# Residue replacements in a nanobody designed against human SUSD2

Target, Sushi domain-containing protein 2 (SUSD2): RLASAFGDPHFVTFDGTNFTFNGRGEYVLLEAALTDLRVQARAQPGTMSNGTETRGTGLTAVAVQEGNSDVVEVRLANRTGGLEVLLNQEVLSFTEQSWMDLKGMFLSVAAGDRVSIMLASGAGLEVSVQGPFLSVSVLLPEKFLTHTHGLLGTLNNDPTDDFTLHSGRVLPPGTSPQELFLFGANWTVHNASSL

Starting nanobody: EVQLVESGGGLVQPGGSLRLSCAASGFTFSSYAMSWVRQAPGKGLEWIGVIYSGGSTSYNPSLKSLVTISRDNSKNTLYLQMNSLRAEDTATYYCAKGRWTFTSGTLEYTFDYWGQGTTVTVSS

In silico complex, binder last:
């Protein structure tokens, strides 16, 4: 099952719910206790060529770890417009290789602007550049059914509970823009939980 | 052609230390996870540990306190440091090229090549 986040940032949940959450900070995209899978993203304004910020926000970084795997972060490269990959908080160089066997995952880089990660569970993550921001796709095998939380929603073939808060409370369908912001902000990553 | 050549084996007294090396060629060494495996005389293969492309390691729990695996990607060389050696560590030690492979919707770690081995004898 596929979920994605792209643009300003626009989200499509695993069960197909669409929403926009123009937050600023670090957020939980996905937590799945089944394999201790965690995917987090940073949302911030983009930088225009004249040095000023964009009016909206988008994703500029994404990080993933499953269980005791290596930790991979993919972020926009500071000055060149491509992607930068960090492995356990250290920047990787891909001058001689386009893929790596990591602890708990397989990492592949294409054309300097697309990064693919396959996790030991069979979960997949693809990150690419889209304008001033990242586009992120997450693919989950069927065994994750009923086991997901975060901004990408609950994977249970029922879109009516995709806006589930950290407390377990569910916001109803037809939620206003103000209430959608509450949902997004509810999944904020705090320093102790940051990847 | 993939080649893995182990060296550094020999006779060592109990309590001693030994560092084994594995020279790799014929593939992009820095991309692959690499393992050490041993076989004592008359016994089956025993996995020692793995070092991944980024330097993270995992070890057989029964051997964790005795061994350290490292790699030098600039020299295409894998190392096994063994300390506090015992008579039961007498074995042929093999370097193995492993990798994650995708099968049946999950990643599985597999070996696809290994060398001829180097023999370590621990004897007083």
């Amino acid at each position: 099952r596929l979920a994605s986040a792209f643009g300003d940032p626009h989200f499509v949940t695993f069960d197909g719910t669409n929403f926009t959450f123009n937050g600023r900070g670090e957020y939980v995209l996905l937590e799945a206790a089944l394999t201790d899978l965690r995917v987090q993203a940073r949302a911030q304004p983009g930088t225009m060529s004249n040095g000023t910020e964009t009016r909206g926000t988008g994703l500029t970084a994404v990080a993933v770890q499953e269980g005791n795997s290596d930790v991979v972060e993919v972020r926009l490269a500071n000055r060149t417009g491509g992607l930068e990959v960090l492995l356990n908080q250290e920047v990787l160089s891909f001058t001689e290789q386009s893929w790596m066997d990591l602890k708990g995952m397989f990492l592949s880089v294409a054309a300097g602007d697309r990064v693919s990660i396959m996790l030991a569970s069979g979960a997949g993550l693809e990150v690419s550049v889209q304008g001033p921001f990242l586009s992120v796709s997450v693919l989950l095998p069927e065994k994750f059914l009923t086991h997901t939380h975060g901004l990408l929603g609950t994977l249970n073939n029922d879109p009516t509970d995709d806006f589930t808060l950290h407390s377990g409370r569910v916001l109803p369908p037809g939620t206003s823009p103000q209430e959608l912001f509450l949902f997004g902000a509810n999944w904020t990553v705090h320093n102790a939980s940051s990847l | 052609e993939v080649q893995l050549v182990e060296s550094g084996g020999g006779l060592v007294q109990p309590g001693g230390s030994l560092r084994l090396s594995c020279a790799a060629s014929g593939f992009t060494f820095s991309s692959y996870a690499m393992s050490w495996v041993r076989q004592a005389p008359g016994k089956g293969l025993e996995w020692i540990g793995v070092i991944y492309s980024g330097g993270s390691t995992s070890y057989n729990p029964s051997l964790k306190s005795l061994v350290t695996i490292s790699r030098d990607n600039s020299k295409n060389t894998l190392y096994l440091q063994m300390n506090s050696l015992r008579a039961e560590d007498t074995a042929t030690y093999y370097c193995a090229k492993g990798r994650w492979t995708f099968t049946s919707g999950t990643l599985e770690y597999t070996f696809d090549y290994w060398g001829q081995g180097t023999t370590v004898t621990v004897s007083s």

The site centred on the SUSD2 strand from Trp99 to Leu102, which formed backbone hydrogen bonds with the nanobody loops CDR1 and CDR2. CDR3 also reached a second target segment, Met118 to Ala120. All structures and effects on binding described here were computed, and none was measured.

Each design was compared with the best one so far, the parent sequence. Numbering is sequential along each chain rather than by antibody convention, and residues belong to the nanobody unless assigned to the target.

## Design 1: p.Tyr32Phe

Tyr32 in CDR1 rested against target Trp99. Removing its hydroxyl left predicted affinity about the same, and the replacement was not kept. Phe32 made the same contact, suggesting that the ring sufficed.

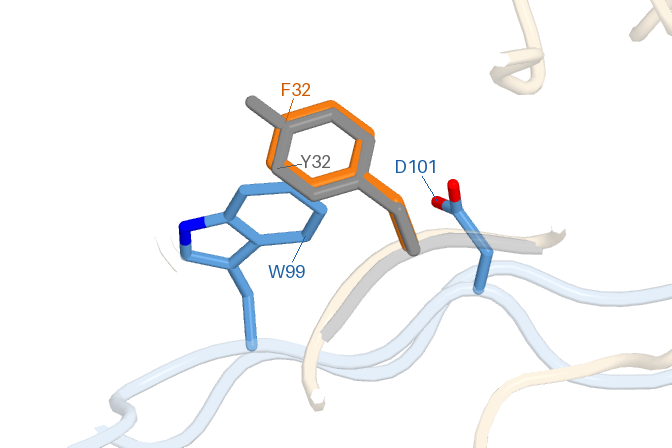
The p.Tyr32Phe replacement beside target Trp99 and Asp101, with the old side chain gray, the new one orange and target residues blue. Only one of the repeated predictions is pictured each time, with dashes for its possible hydrogen bonds; the discussion ignores those that don't recur across predictions.

## Design 2: p.Ser30Arg and p.Glu108Thr

Ser30 in CDR1 hydrogen-bonded to target Gln97, while Glu108 in CDR3 had no stable contact. Predicted affinity hardly moved, and the parent sequence stood. Arg30 formed a salt bridge with target Glu96 and lay against Gln97, without a net benefit for the pair.

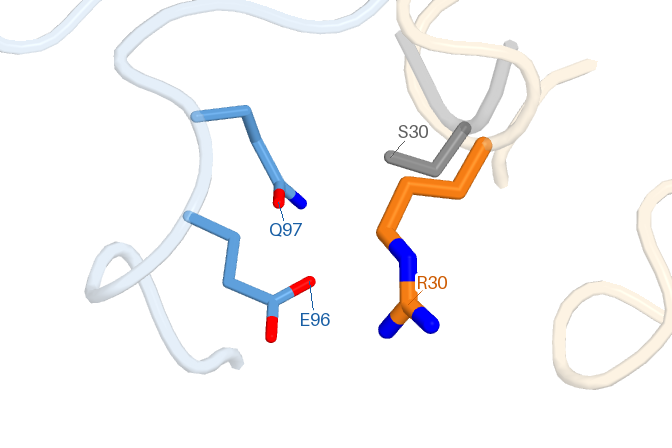
The p.Ser30Arg replacement with target Glu96 and Gln97.

## Design 3: p.Thr28Lys and p.Ser30Arg

In CDR1, Thr28 grazed target Glu96 and Gln97, and Ser30 bonded to the latter. Predicted affinity was higher, making this the parent sequence. Arg30 leaned on both target residues, Lys28 only brushed Glu96, and Trp100 gained contact with target Phe106. Extra positive charge near the glutamate may have helped, although neither replacement was tested alone.

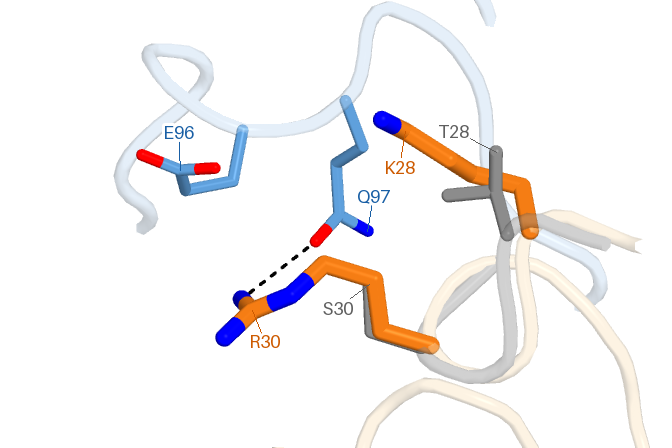
The p.Ser30Arg and p.Thr28Lys replacements with target Glu96 and Gln97.

## Design 4: p.Lys28Thr and p.Leu107Ile

Lys28 brushed target Glu96. Leu107 in CDR3 lay along target Met118, Leu119 and Ala120, sharing a backbone hydrogen bond with the last. The design had lower predicted affinity and was dropped. Ile107 kept these neighbours but lost the bond, and Trp100 lost one to target Met105. Isoleucine's branching near the backbone, the removed charge, or both could have been responsible.

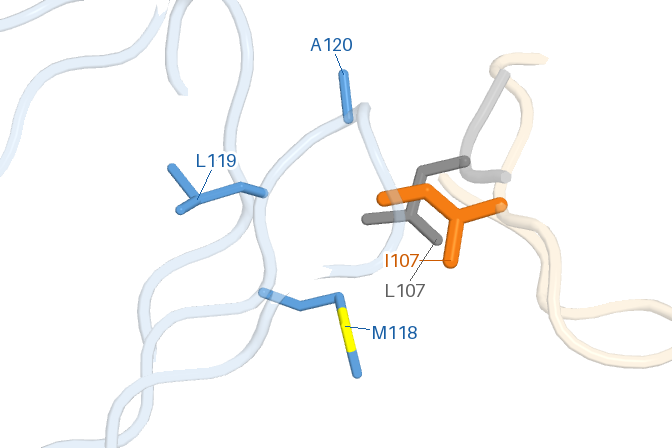
The p.Leu107Ile replacement with target Met118, Leu119 and Ala120.

## Design 5: p.Val50Arg, p.Ser104Gly and p.Gly105Asn

Val50 in CDR2 and Ser104 in CDR3 had no lasting target contacts, and Gly105 skimmed target Ser121 and Gly122. Together the replacements gave higher predicted affinity and were carried forward. Only Asn105 touched the target, and faintly, so the contacts did not explain the gain.

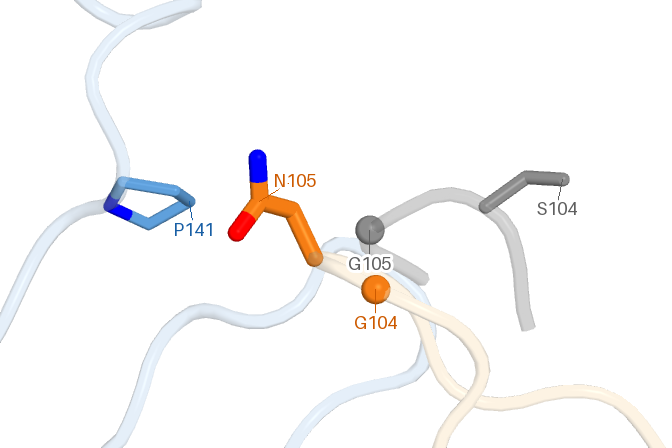
The p.Gly105Asn and p.Ser104Gly replacements with target Pro141.

## Design 6: p.Gly54Ile

Gly54 in CDR2 lightly touched target Leu87, Met100 and Leu102. Predicted affinity was far lower with isoleucine, so glycine stayed. Ile54 pressed against both leucines, but Ser56 lost its contacts with target Asp70 and Lys103, and Tyr52 lost target Asp101. The added bulk probably displaced CDR2.

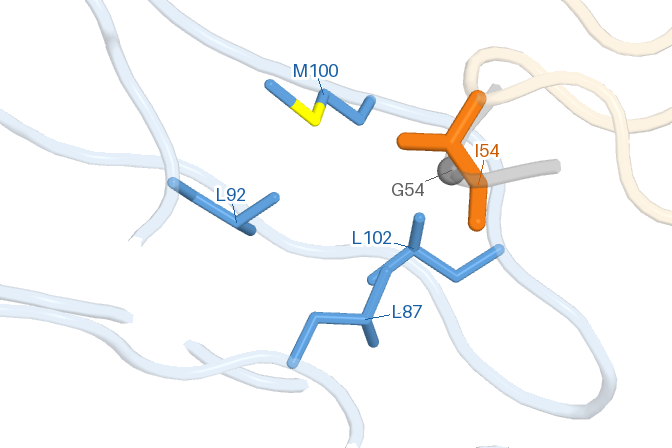
The p.Gly54Ile replacement with target Leu87, Leu92, Met100 and Leu102.

## Design 7: p.Ser35Thr, p.Gly104Ser and p.Asn105Gly

Ser35 in CDR1 and Gly104 lacked stable contacts, and Asn105 grazed target Ser121, Gly122 and Pro141. Neither predicted affinity nor the contacts changed appreciably, and the parent sequence remained. Because two replacements from design 5 were reversed here, Arg50 seemed the likeliest source of that earlier gain.

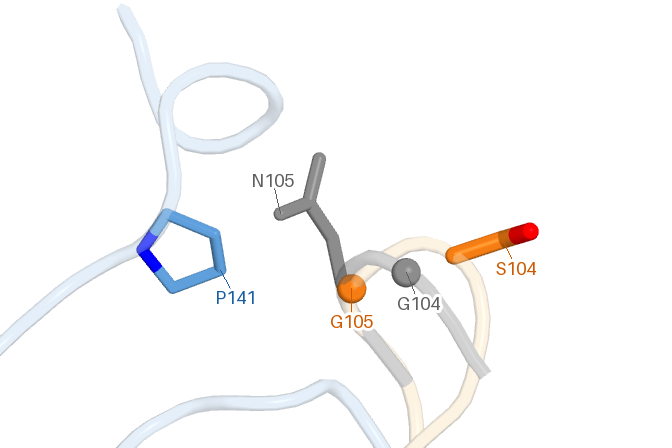
The p.Asn105Gly and p.Gly104Ser replacements with target Pro141.

## Design 8: p.Ser31Met and p.Ser56Asn

Ser31 in CDR1 hydrogen-bonded to the target backbone at Trp99 and Asp101. Ser56 in CDR2 bonded to target Asp70 and touched Lys103. The pair gave much lower predicted affinity and was discarded. Asn56 preserved its contacts, but Met31 lost the bond to target Trp99. Tyr32 also left that tryptophan, and Arg30 lost the salt bridge it had made with target Glu96 in the parent sequence. Crowding at position 31 was the likelier cause.

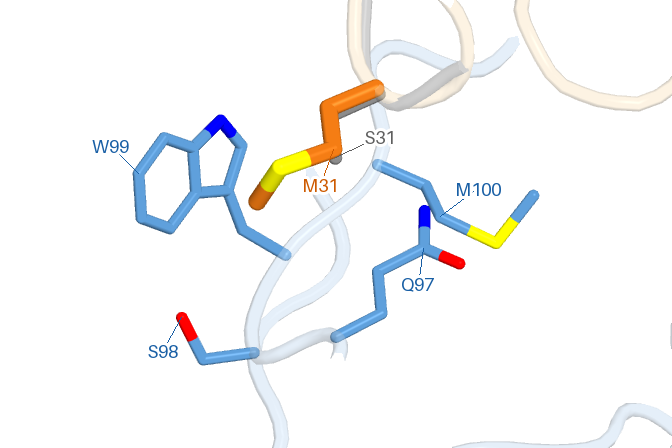
The p.Ser31Met replacement with target Gln97 through Met100.

## Design 9: p.Trp100Tyr, p.Thr101Arg and p.Asn105Gly

Trp100 in CDR3 lay against target Asp101 and Gly104 and bonded to the target backbone at Leu102 and Met105. Thr101 had no stable contact, and Asn105 only marginal ones. Predicted affinity was similar, and nothing was carried forward. Tyr100 contacted target Asp101, Met105 and Phe106 and bonded to the backbone at Leu102 and Gly104, apparently filling the same role as a ring with a hydrogen-bond donor.

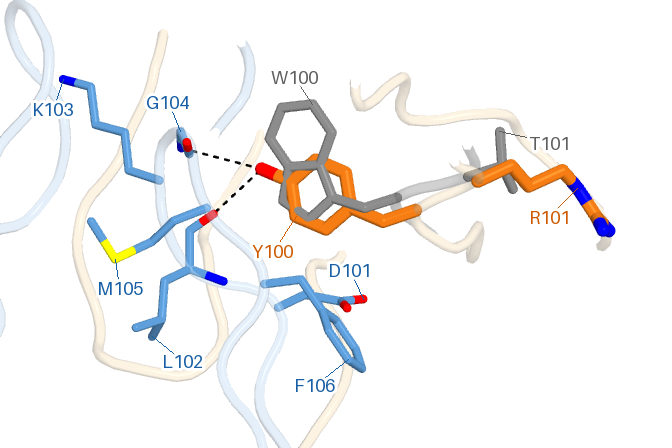
The p.Trp100Tyr and p.Thr101Arg replacements with target Asp101 through Phe106.

## Design 10: p.Trp100Tyr, p.Thr101Val, p.Phe102Trp and p.Asn105Gly

Phe102 in CDR3 touched target Met118, and the other three residues started as in design 9. A slightly higher predicted affinity made this the parent sequence. Tyr100 repeated its contacts, Trp102 spanned target Met118 and Gly122, and Tyr109 gained a hydrogen bond to target Asp101. The larger ring at 102 plausibly helped, although Val101 also differed from design 9.

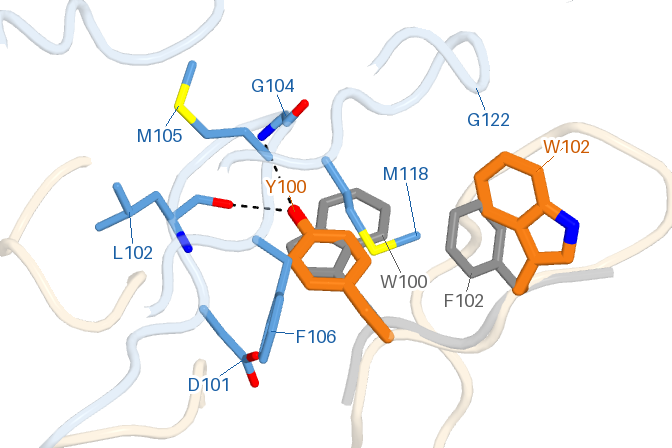
The p.Trp100Tyr and p.Phe102Trp replacements with target residues including Asp101, Phe106, Met118 and Gly122.

## Design 11: p.Val101Thr, p.Gly104Ser and p.Thr106Asp

In CDR3, Val101 and Gly104 had no lasting contacts, while Thr106 skimmed target Ala120 to Gly122 and Lys143. Predicted affinity came out slightly lower, and the parent sequence stood. Asp106 formed a salt bridge with target Lys143, which perhaps failed to repay the cost of stripping water from the charges.

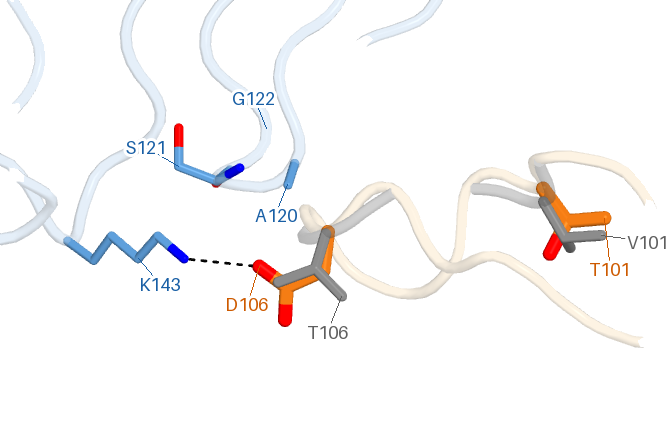
The p.Thr106Asp and p.Val101Thr replacements with target Ala120, Ser121, Gly122 and Lys143.

## Design 12: p.Val101Thr and p.Gly104Ser

The same two non-contacting residues were replaced, with Thr106 left in place. Predicted affinity was essentially unchanged, and the design was not adopted. Neither new residue engaged the target, though Leu107 added contacts with target Met105 and Phe106. The comparison implicated Asp106 in the small loss of design 11.

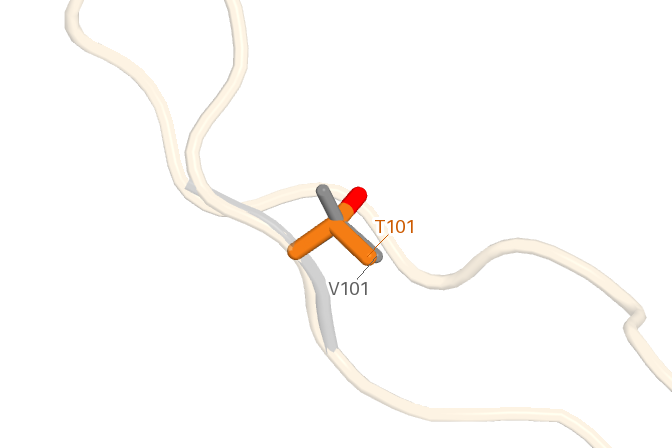
The p.Val101Thr replacement, with no target residue near enough to draw.

## Design 13: p.Tyr32Gln, p.Tyr52Asn and p.Leu107Met

Tyr32 touched target Trp99, Tyr52 in CDR2 covered target Asp101 to Lys103, and Leu107 held target Met118 to Ala120. Far lower predicted affinity ruled this design out. The nanobody could not be placed reliably, so its new contacts were unknown. Losing two aromatic rings may have mattered, but no single replacement could be blamed.

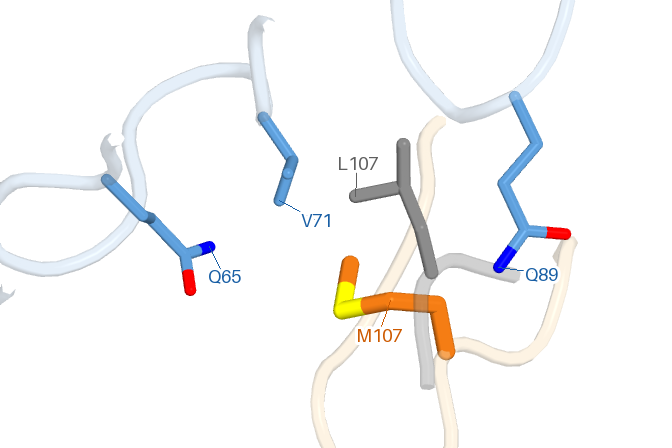
The p.Leu107Met replacement with target Gln65, Val71 and Gln89, the old binder superimposed on the new pose.

## Design 14: p.Ser31Trp

Ser31 sat against target Trp99 and bonded to the target backbone there and at Asp101. With tryptophan, predicted affinity was much lower, and serine was retained. Trp31 reached target Glu96 and Gln97 and bonded to the Glu96 backbone instead of Trp99. Arg30 lost its salt bridge, as in design 8, again suggesting too little room for a large side chain.

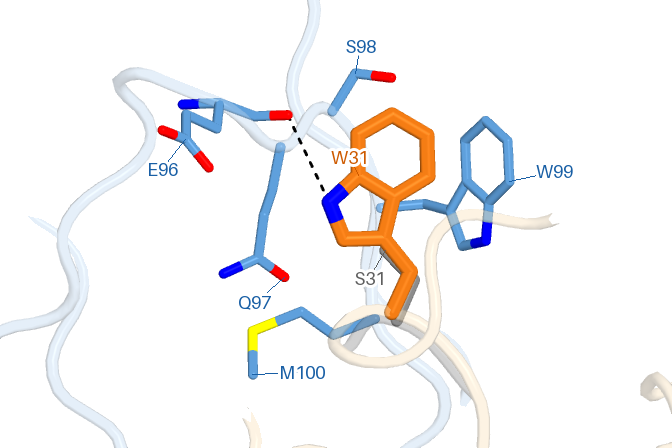
The p.Ser31Trp replacement with target Glu96 through Met100.

## The retained replacements

Design 10 was the best overall: EVQLVESGGGLVQPGGSLRLSCAASGFKFRSYAMSWVRQAPGKGLEWIGRIYSGGSTSYNPSLKSLVTISRDNSKNTLYLQMNSLRAEDTATYYCAKGRYVWTGGTLEYTFDYWGQGTTVTVSS

It carried p.Thr28Lys, p.Ser30Arg, p.Val50Arg, p.Trp100Tyr, p.Thr101Val, p.Phe102Trp and p.Ser104Gly. Its predicted affinity was far higher than that of the starting nanobody, and its interface was modelled with confidence.

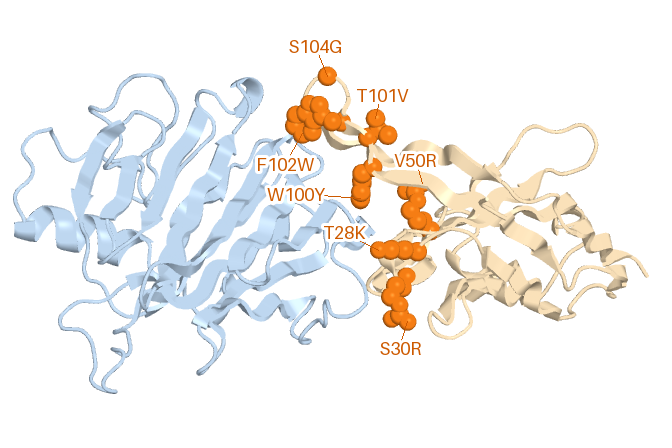
The final complex, with the target pale blue, the binder pale orange and side chains that differ from the start as orange spheres.

## What the predictions favored

Along the target strand from Trp99 to Leu102, the predictions favored a small hydrogen-bonding serine at 31, glycine at 54 and aromatic rings at 32, 100 and probably 52. Ser53, Ser56 and Tyr109 supplied further hydrogen bonds. Near target Met118, they favored a large aromatic at 102 and leucine at 107 with its backbone bond intact. Lys28 and Arg30 together suited the area around target Glu96, and Arg50 possibly helped indirectly.

The clearest things to avoid were bulk at 31 or 54 and the joint replacement of Tyr32, Tyr52 and Leu107, while aspartate at 106 carried a slight predicted penalty. Larger side chains that gained contacts at the expense of existing hydrogen bonds in CDR1 or CDR2 were a poor trade in the models.